Edits to a minibinder against L-2-amino-thiazoline-4-carboxylic acid hydrolase

The binder covered a surface of helices, strands and loops on L-2-amino-thiazoline-4-carboxylic acid hydrolase from Eubacteriales. Two helices of the 92-residue minibinder lay against a largely charged helical region, and its C-terminal loop ran along the neighbouring strands and loops. All structures and outcomes described here were predicted by a model, and none was measured.

Target sequence: MMSIKSSEDPVIRFAKLSAELYYFLADALIENLGEEKGTAAIEESLRNFAEKRVADMKKEAKERGLPPDAPDTYLKVRDMPSNGWEHDSENTLLITQCPMFDIWKSFGEKGIAMGALYCEIDHILFNGFGLVLNRSQCKTNGDQVCDFRVQLKEGQRTDGER

Starting binder sequence: GLTKKEYVERIKAAKSPGAYKTILEEIDENEGLSDSDKIWLFMMLEMAVLEAIEKGRGDKKELQRIFRKTKRKAHKLLRKNPGKEFVLPLNQ

Computed backbone of the complex, before any changes:
Amino acid sequence: MMSIKSSEDPVIRFAKLSAELYYFLADALIENLGEEKGTAAIEESLRNFAEKRVADMKKEAKERGLPPDAPDTYLKVRDMPSNGWEHDSENTLLITQCPMFDIWKSFGEKGIAMGALYCEIDHILFNGFGLVLNRSQCKTNGDQVCDFRVQLKEGQRTDGER
Amino acid sequence: GLTKKEYVERIKAAKSPGAYKTILEEIDENEGLSDSDKIWLFMMLEMAVLEAIEKGRGDKKELQRIFRKTKRKAHKLLRKNPGKEFVLPLNQ
Repeated sequence: MMSIKSSEDPVIRFAKLSAELYYFLADALIENLGEEKGTAAIEESLRNFAEKRVADMKKEAKERGLPPDAPDTYLKVRDMPSNGWEHDSENTLLITQCPMFDIWKSFGEKGIAMGALYCEIDHILFNGFGLVLNRSQCKTNGDQVCDFRVQLKEGQRTDGER
Repeated sequence: GLTKKEYVERIKAAKSPGAYKTILEEIDENEGLSDSDKIWLFMMLEMAVLEAIEKGRGDKKELQRIFRKTKRKAHKLLRKNPGKEFVLPLNQ
């Protein structure tokens, strides 16, 4: 038996469920703690989540014999592959559709606002692999795309490892 | 020389260490590609070669040598361009 739900890429399905779960948890924190303390708790939780993900990705890198701090290692150990994210056909740095954003948008302006907090974890993820993310456009900020420009993190390069 | 899109198609179609090596050398020698485009393509090639190693698709020692050489060339371009923005092949 084949259903419409079983034909969707499992990564996209899980990304959507994760975005939905995050929204309800974030909303509950705001409702129970108020906006200031709720936002602080959301940000702390997201920071811990991102740091745990970086640690786990580095553990995988070490197990595979990849240098755990190198920028190209991130591509090989990413825990959220981009299977549901669409990029512009001519400018591949631009994400034009994001399944998580679509979920947050479905909850209205509050969903988009909570999504904006979530997306800040990307800075931590890239920083863990020696990169600085320069994302000047973001769908949660009202832009049509998310751009993912990066540069090497200054003062943290390891010359002897090259 | 070939375009970035054409190299992507060749990397996806490659089925042997010799093919990966030829692609690496062609990208390296292509003066029509910017350093940013070369970094992007070398990192994509790294991913393809690593996958080939992990799935046993060809001589492991030869693939490992190509993998290391591709990584070194990407890192050399990164060091040559400190502070310069680039794009990772996140859509691959």

Each mutant was made from, and compared with, the best design so far, called the template. Edits always refer to binder residues.

1. Phe86Ser was predicted to be severely damaging. In the binder's C-terminal loop, Phe86 had rested against target Leu131, Val150 and Gln151 and made a main-chain hydrogen bond with Val150. The mutant could not be placed reliably. Serine retains the backbone groups for that bond, so the aromatic ring probably helped hold the loop in place.

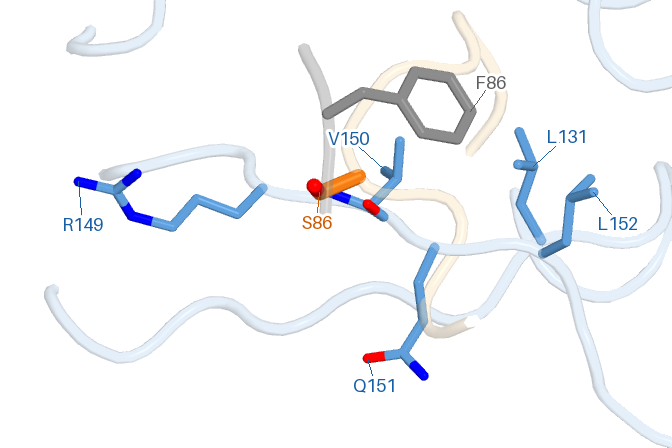
Phe86Ser overlaid on the template's pose near target Leu131, Val150 and Gln151, with the old side chain gray, the new one orange and target residues blue. Only one of the repeated predictions is pictured each time, with dashes for its possible hydrogen bonds; the description keeps to bonds found in a majority of the models.

2. With Met47Leu + Arg79Glu + Glu85Lys + Leu88Ile, predicted affinity decreased sharply. Lys85 lost the glutamate's hydrogen bond to target Asn134 and its contact with Arg149, which a positive side chain might repel. Ile88 no longer reached target Phe126, and residue 47 shifted from target Leu75 to Lys76. New hydrogen bonds from Glu79 to target Thr158 evidently did not compensate.

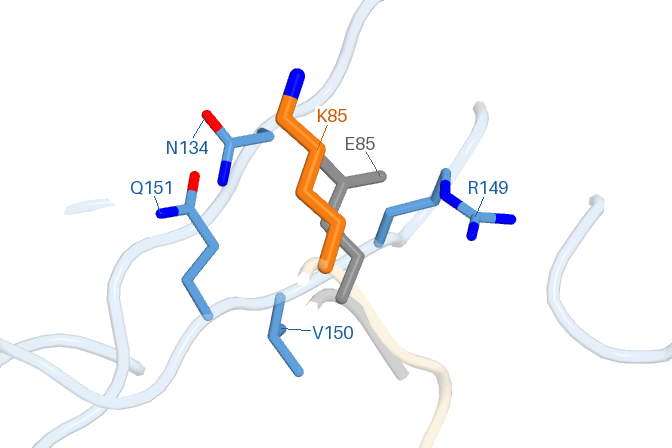
Glu85Lys beside target Asn134, Arg149 and Gln151.

3. Glu46Tyr + Lys71Thr + Glu85Gln + Leu90Glu was predicted to be highly deleterious, and its position on the target was uncertain. The edits removed the side chains behind two salt bridges, from binder Glu46 to target Lys76 and from binder Lys71 to target Asp72. They also put a charge where Leu90 had nestled against target Arg78, Phe126 and Phe148. Burying a carboxylate is costly, although no single edit could be blamed.

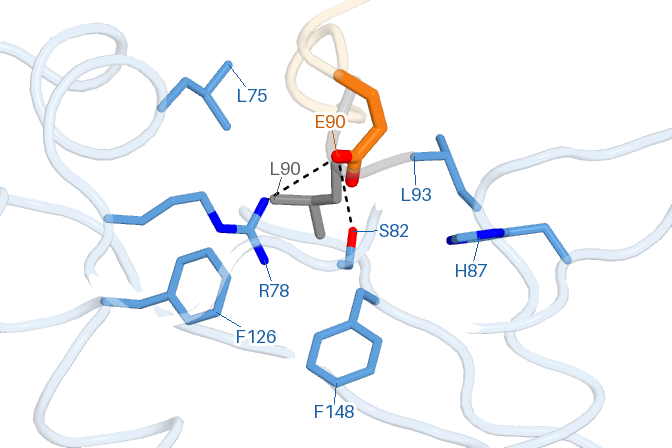
Leu90Glu among target Arg78, Phe126 and Phe148.

4. Met43Trp + Glu46Asn + Met47Tyr + Leu90Gln was far inferior by the score and yielded no dependable model of the complex. Both methionines, on the binder's third helix, had contacted target Leu75, where rigid aromatic rings may have fitted poorly. Asn46 could not form a salt bridge with target Lys76, and Gln90 brought a polar amide to a largely hydrophobic site.

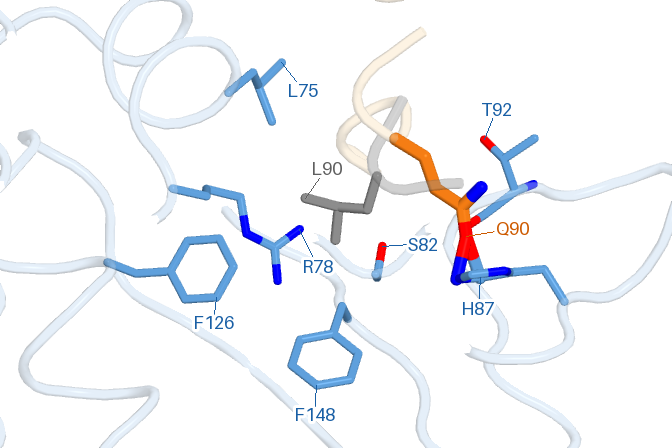
Leu90Gln with target Leu75, Arg78, Phe126 and Phe148.

5. Predicted affinity increased with Val87Ala. This loop residue touched target Leu93 both before and after, so the contacts did not explain the gain. Removing a β-branched side chain may have let the loop settle more easily. The mutant became the template.

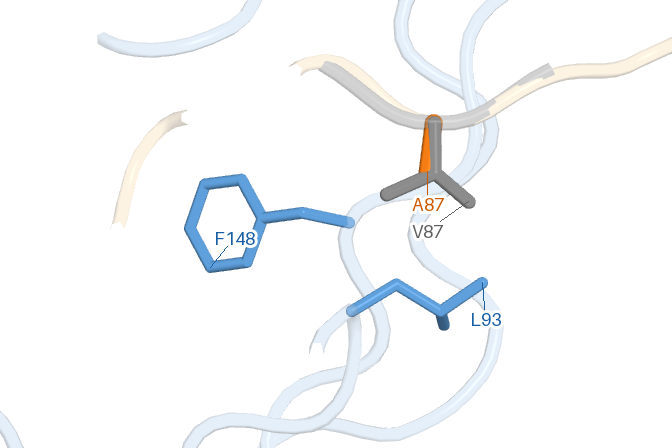
Val87Ala next to target Leu93 and Phe148.

6. Lys71Phe + Arg72Lys + His75Arg + Phe86Gln was predicted to be very harmful, with no trustworthy placement on the target. On the binder's fourth helix, Lys71 had formed a salt bridge with target Asp72, while His75 had hydrogen-bonded to that aspartate and touched target Thr158. Losing the Phe86 ring might alone have sufficed, as it did in mutant 1, so the helix edits could not be judged.

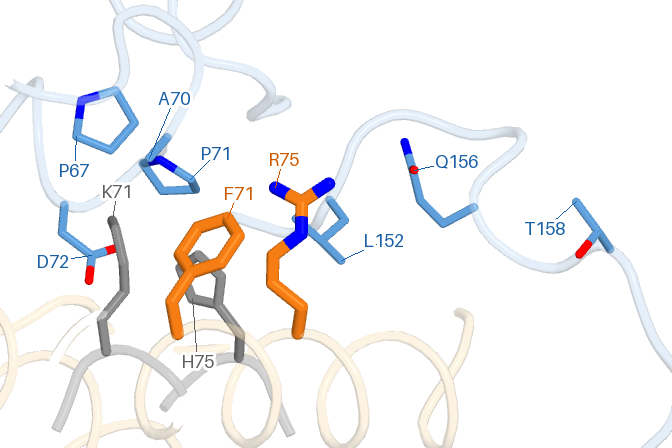
His75Arg and Lys71Phe near target Pro67, Asp72 and Thr158.

7. Arg72Gln was predicted to be neutral. Neither side chain made a persistent contact with the target, which suggested that this fourth-helix position contributed little to the interface. The template was kept.

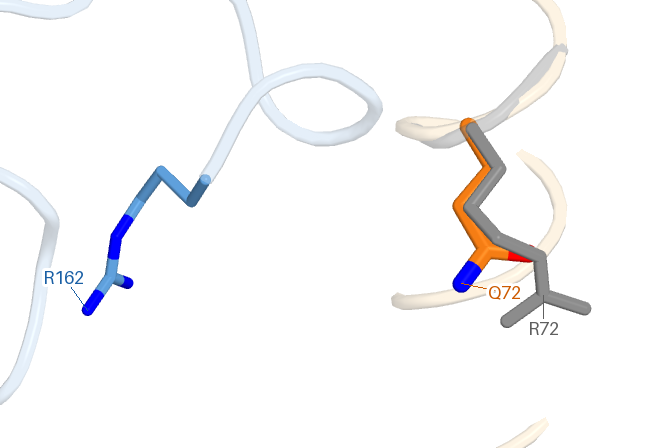
Arg72Gln with target Arg162.

8. Met43Asn + Lys71Met + Ala74Asn + Leu78Met was predicted to be beneficial. Met71 gave up the salt bridge to target Asp72 but stayed against Pro67, and residue 78 moved from target Leu152 to Pro71, a suitable partner for a flexible nonpolar chain. Asn43 kept contact with target Leu75, while Asn74 only grazed Asp72. The salt bridge was thus dispensable in this combination, though the source of the gain was unresolved. All four edits were carried forward.

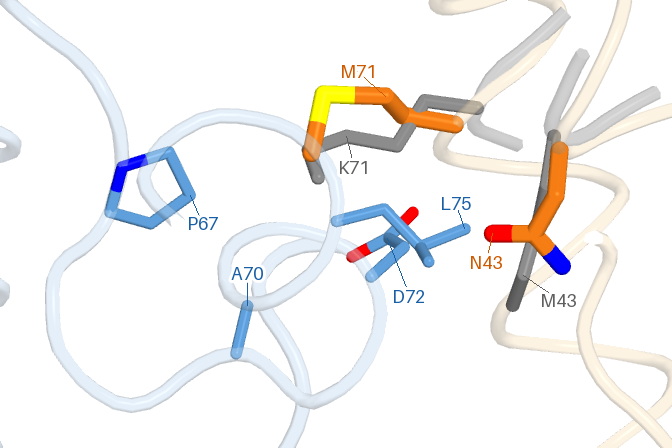
Lys71Met and Met43Asn beside target Pro67, Asp72 and Leu75.

9. For Met47Gln + Arg72Trp + Gly83Gln + Ala87Glu, predicted affinity decreased. Gln47 only brushed target Leu75, against which the methionine had packed, and residue 87 left target Leu93 for Thr92 and Arg149. Trp72 made no lasting contact, and Gln83 made only marginal ones. Weaker hydrophobic packing at position 47 was one plausible cause.

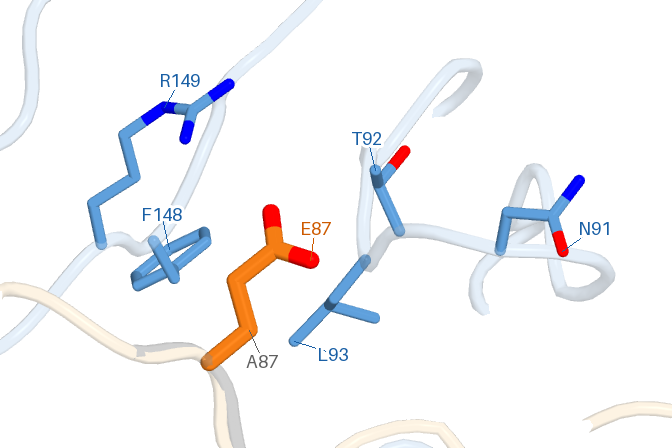
Ala87Glu near target Thr92, Leu93 and Arg149.

10. Arg72Glu + Arg79Tyr + Ala87Leu + Gln92Val was predicted to be tolerated, without a clear gain, and was not adopted. Tyr79 exchanged a hydrogen bond with target Thr158 for packing against Leu152. Leu87 met target Thr92 and Arg149, as Glu87 had, so that shift was not necessarily costly. Binder positions 72 and 92 remained peripheral.

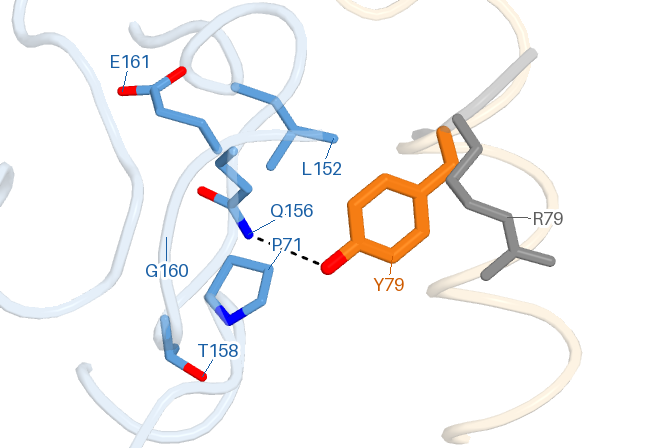
Arg79Tyr beside target Leu152 and Thr158.

11. A large fall in predicted affinity followed Glu46Met + Phe67Leu + Leu90Met + Asn91Ser. Met46 still touched target Asp72 and Lys76 but could not pair charges with the lysine, and Leu67 lost the ring's contacts with target Leu66 and Lys76. Met90 kept its main-chain hydrogen bonds but no longer packed against target Arg78. Ser91 added a backbone bond to target Ser82, which apparently could not offset these losses.

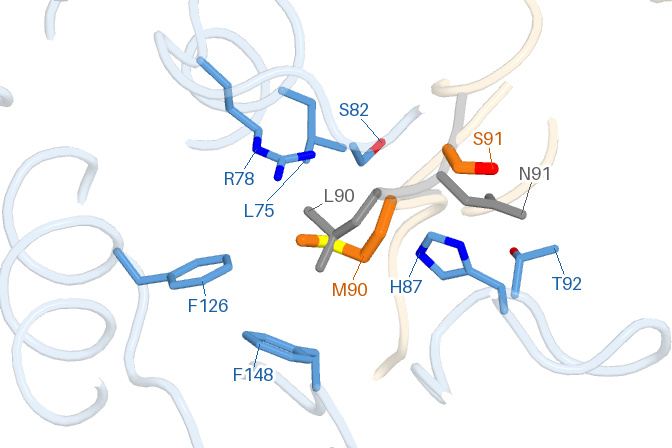
Leu90Met and Asn91Ser among target Arg78, Ser82, His87 and Phe148.

12. Phe67Asp was predicted to be deleterious. On the fourth helix, the phenylalanine had lain against target Leu66 and Lys76. Aspartate formed a salt bridge with Lys76 but gave up this packing, and binder Leu50 also lost touch with Leu66. Nonpolar coverage therefore seemed worth more here than an added ion pair.

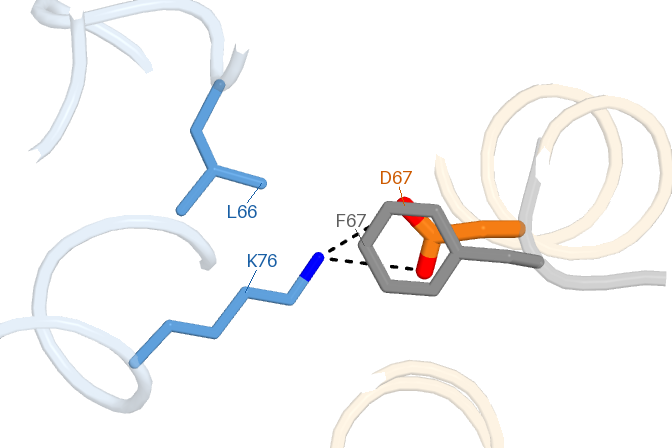
Phe67Asp with target Leu66 and Lys76.

13. Asp28Glu + Met71Gln + Asn74Val + Leu90Phe was inferior by the score. Phe90 reached target Leu75 but lost contact with Phe148 and the main-chain hydrogen bond to Arg78, suggesting that the ring sat differently from leucine. Gln71 traded target Pro67 for a hydrogen bond to Asp72, and binder Phe67 lost contact with target Lys76. Positions 28 and 74 had little or no contact either way.

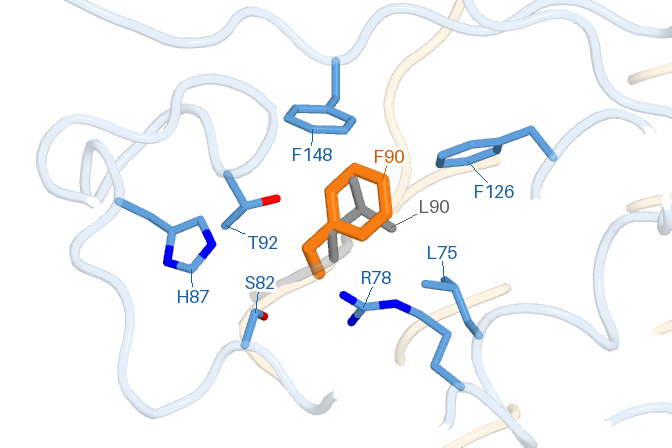
Leu90Phe among target Leu75, Arg78, Phe126 and Phe148.

14. Trp40Phe + Arg79Ala + Pro82Glu + Gln92Val was predicted to be advantageous. Glu82 hydrogen-bonded to the backbone of target Gly155, where proline had made no stable contact. Ala79 lost the arginine's hydrogen bond to target Thr158, but binder His75 and Met78 gained contacts with that threonine. Phe40 and Val92 had little or no contact with the target. Closer engagement of the loop bearing Gly155 and Thr158 may have explained the gain, and all four edits entered the template.

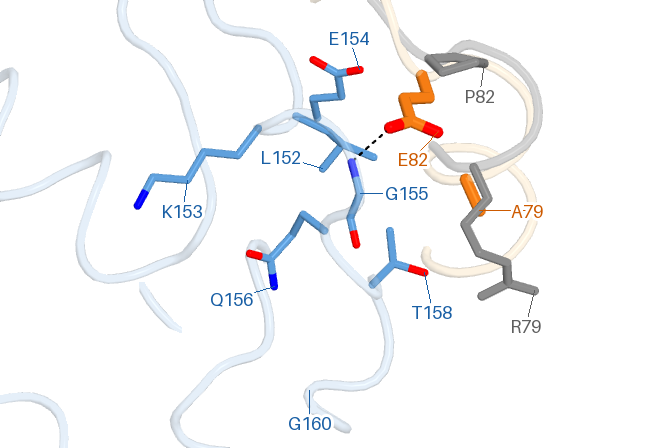
Pro82Glu and Arg79Ala near target Leu152, Gly155 and Thr158.

15. Leu88Val + Pro89Leu + Leu90Ile + Asn91Ala was predicted to be strongly harmful. Ile90 made only glancing contacts and lost the main-chain hydrogen bonds to target Arg78 and Ser82, while Ala91 let go of target His87 and Thr92. Val88 retained its partners and added target Phe126, but residue 89 moved from target Leu75 to Ile95 and Phe148. Replacing the proline and adding two β-branched residues probably reshaped the loop.

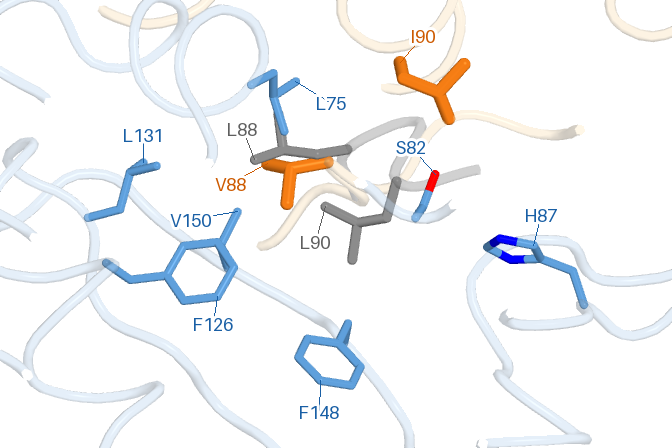
Leu90Ile and Leu88Val with target Leu75, Ser82, Phe126 and Val150.

The best design overall was mutant 14, which also carried the edits of mutants 5 and 8. It was predicted to be far superior to the starting binder, with a confidently modelled interface.

Final binder sequence: GLTKKEYVERIKAAKSPGAYKTILEEIDENEGLSDSDKIFLFNMLEMAVLEAIEKGRGDKKELQRIFRKTMRKNHKLMAKNEGKEFALPLNV

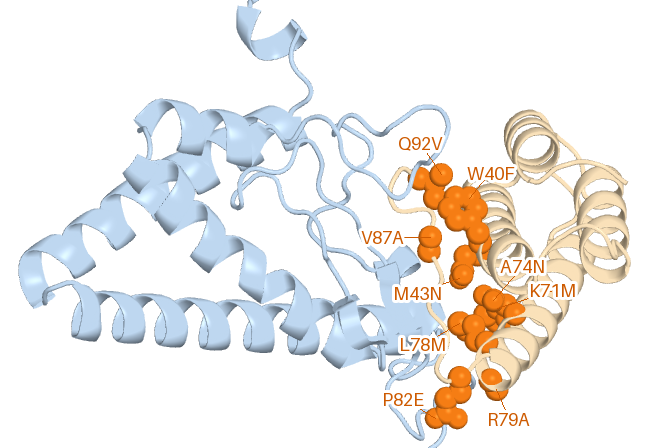
The final complex, with the target pale blue, the binder pale orange and side chains that differ from the start as orange spheres.

In the binder's C-terminal loop, the predictions favored an aromatic ring at position 86 against target Leu131, Val150 and Gln151, and alanine over valine at 87, although leucine was tolerated in combination. They also favored keeping Glu85 beside target Asn134 and Arg149, Leu88 and Pro89 against target Leu75, and Asn91 against target His87. Leu90, packed against target Arg78 and Phe148 with its backbone bonded to Arg78 and Ser82, appeared important: every mutant replacing it fared worse, though each carried other edits.

On the binder's helices, the predictions favored Phe67 over target Leu66 and Lys76. With evidence only from combined edits, they also favored acidic Glu46 facing target Lys76, nonpolar Met47 at target Leu75, and His75 and Met78 between target Asp72 and Thr158. The best design added a hydrogen-bonding glutamate at 82, just beyond the fourth helix, while binder position 72 appeared permissive. The changes to avoid, on these predictions, were small polar replacements for Phe67 or Phe86, reshaping of residues 88 to 91, and giving up hydrophobic packing for an extra salt bridge.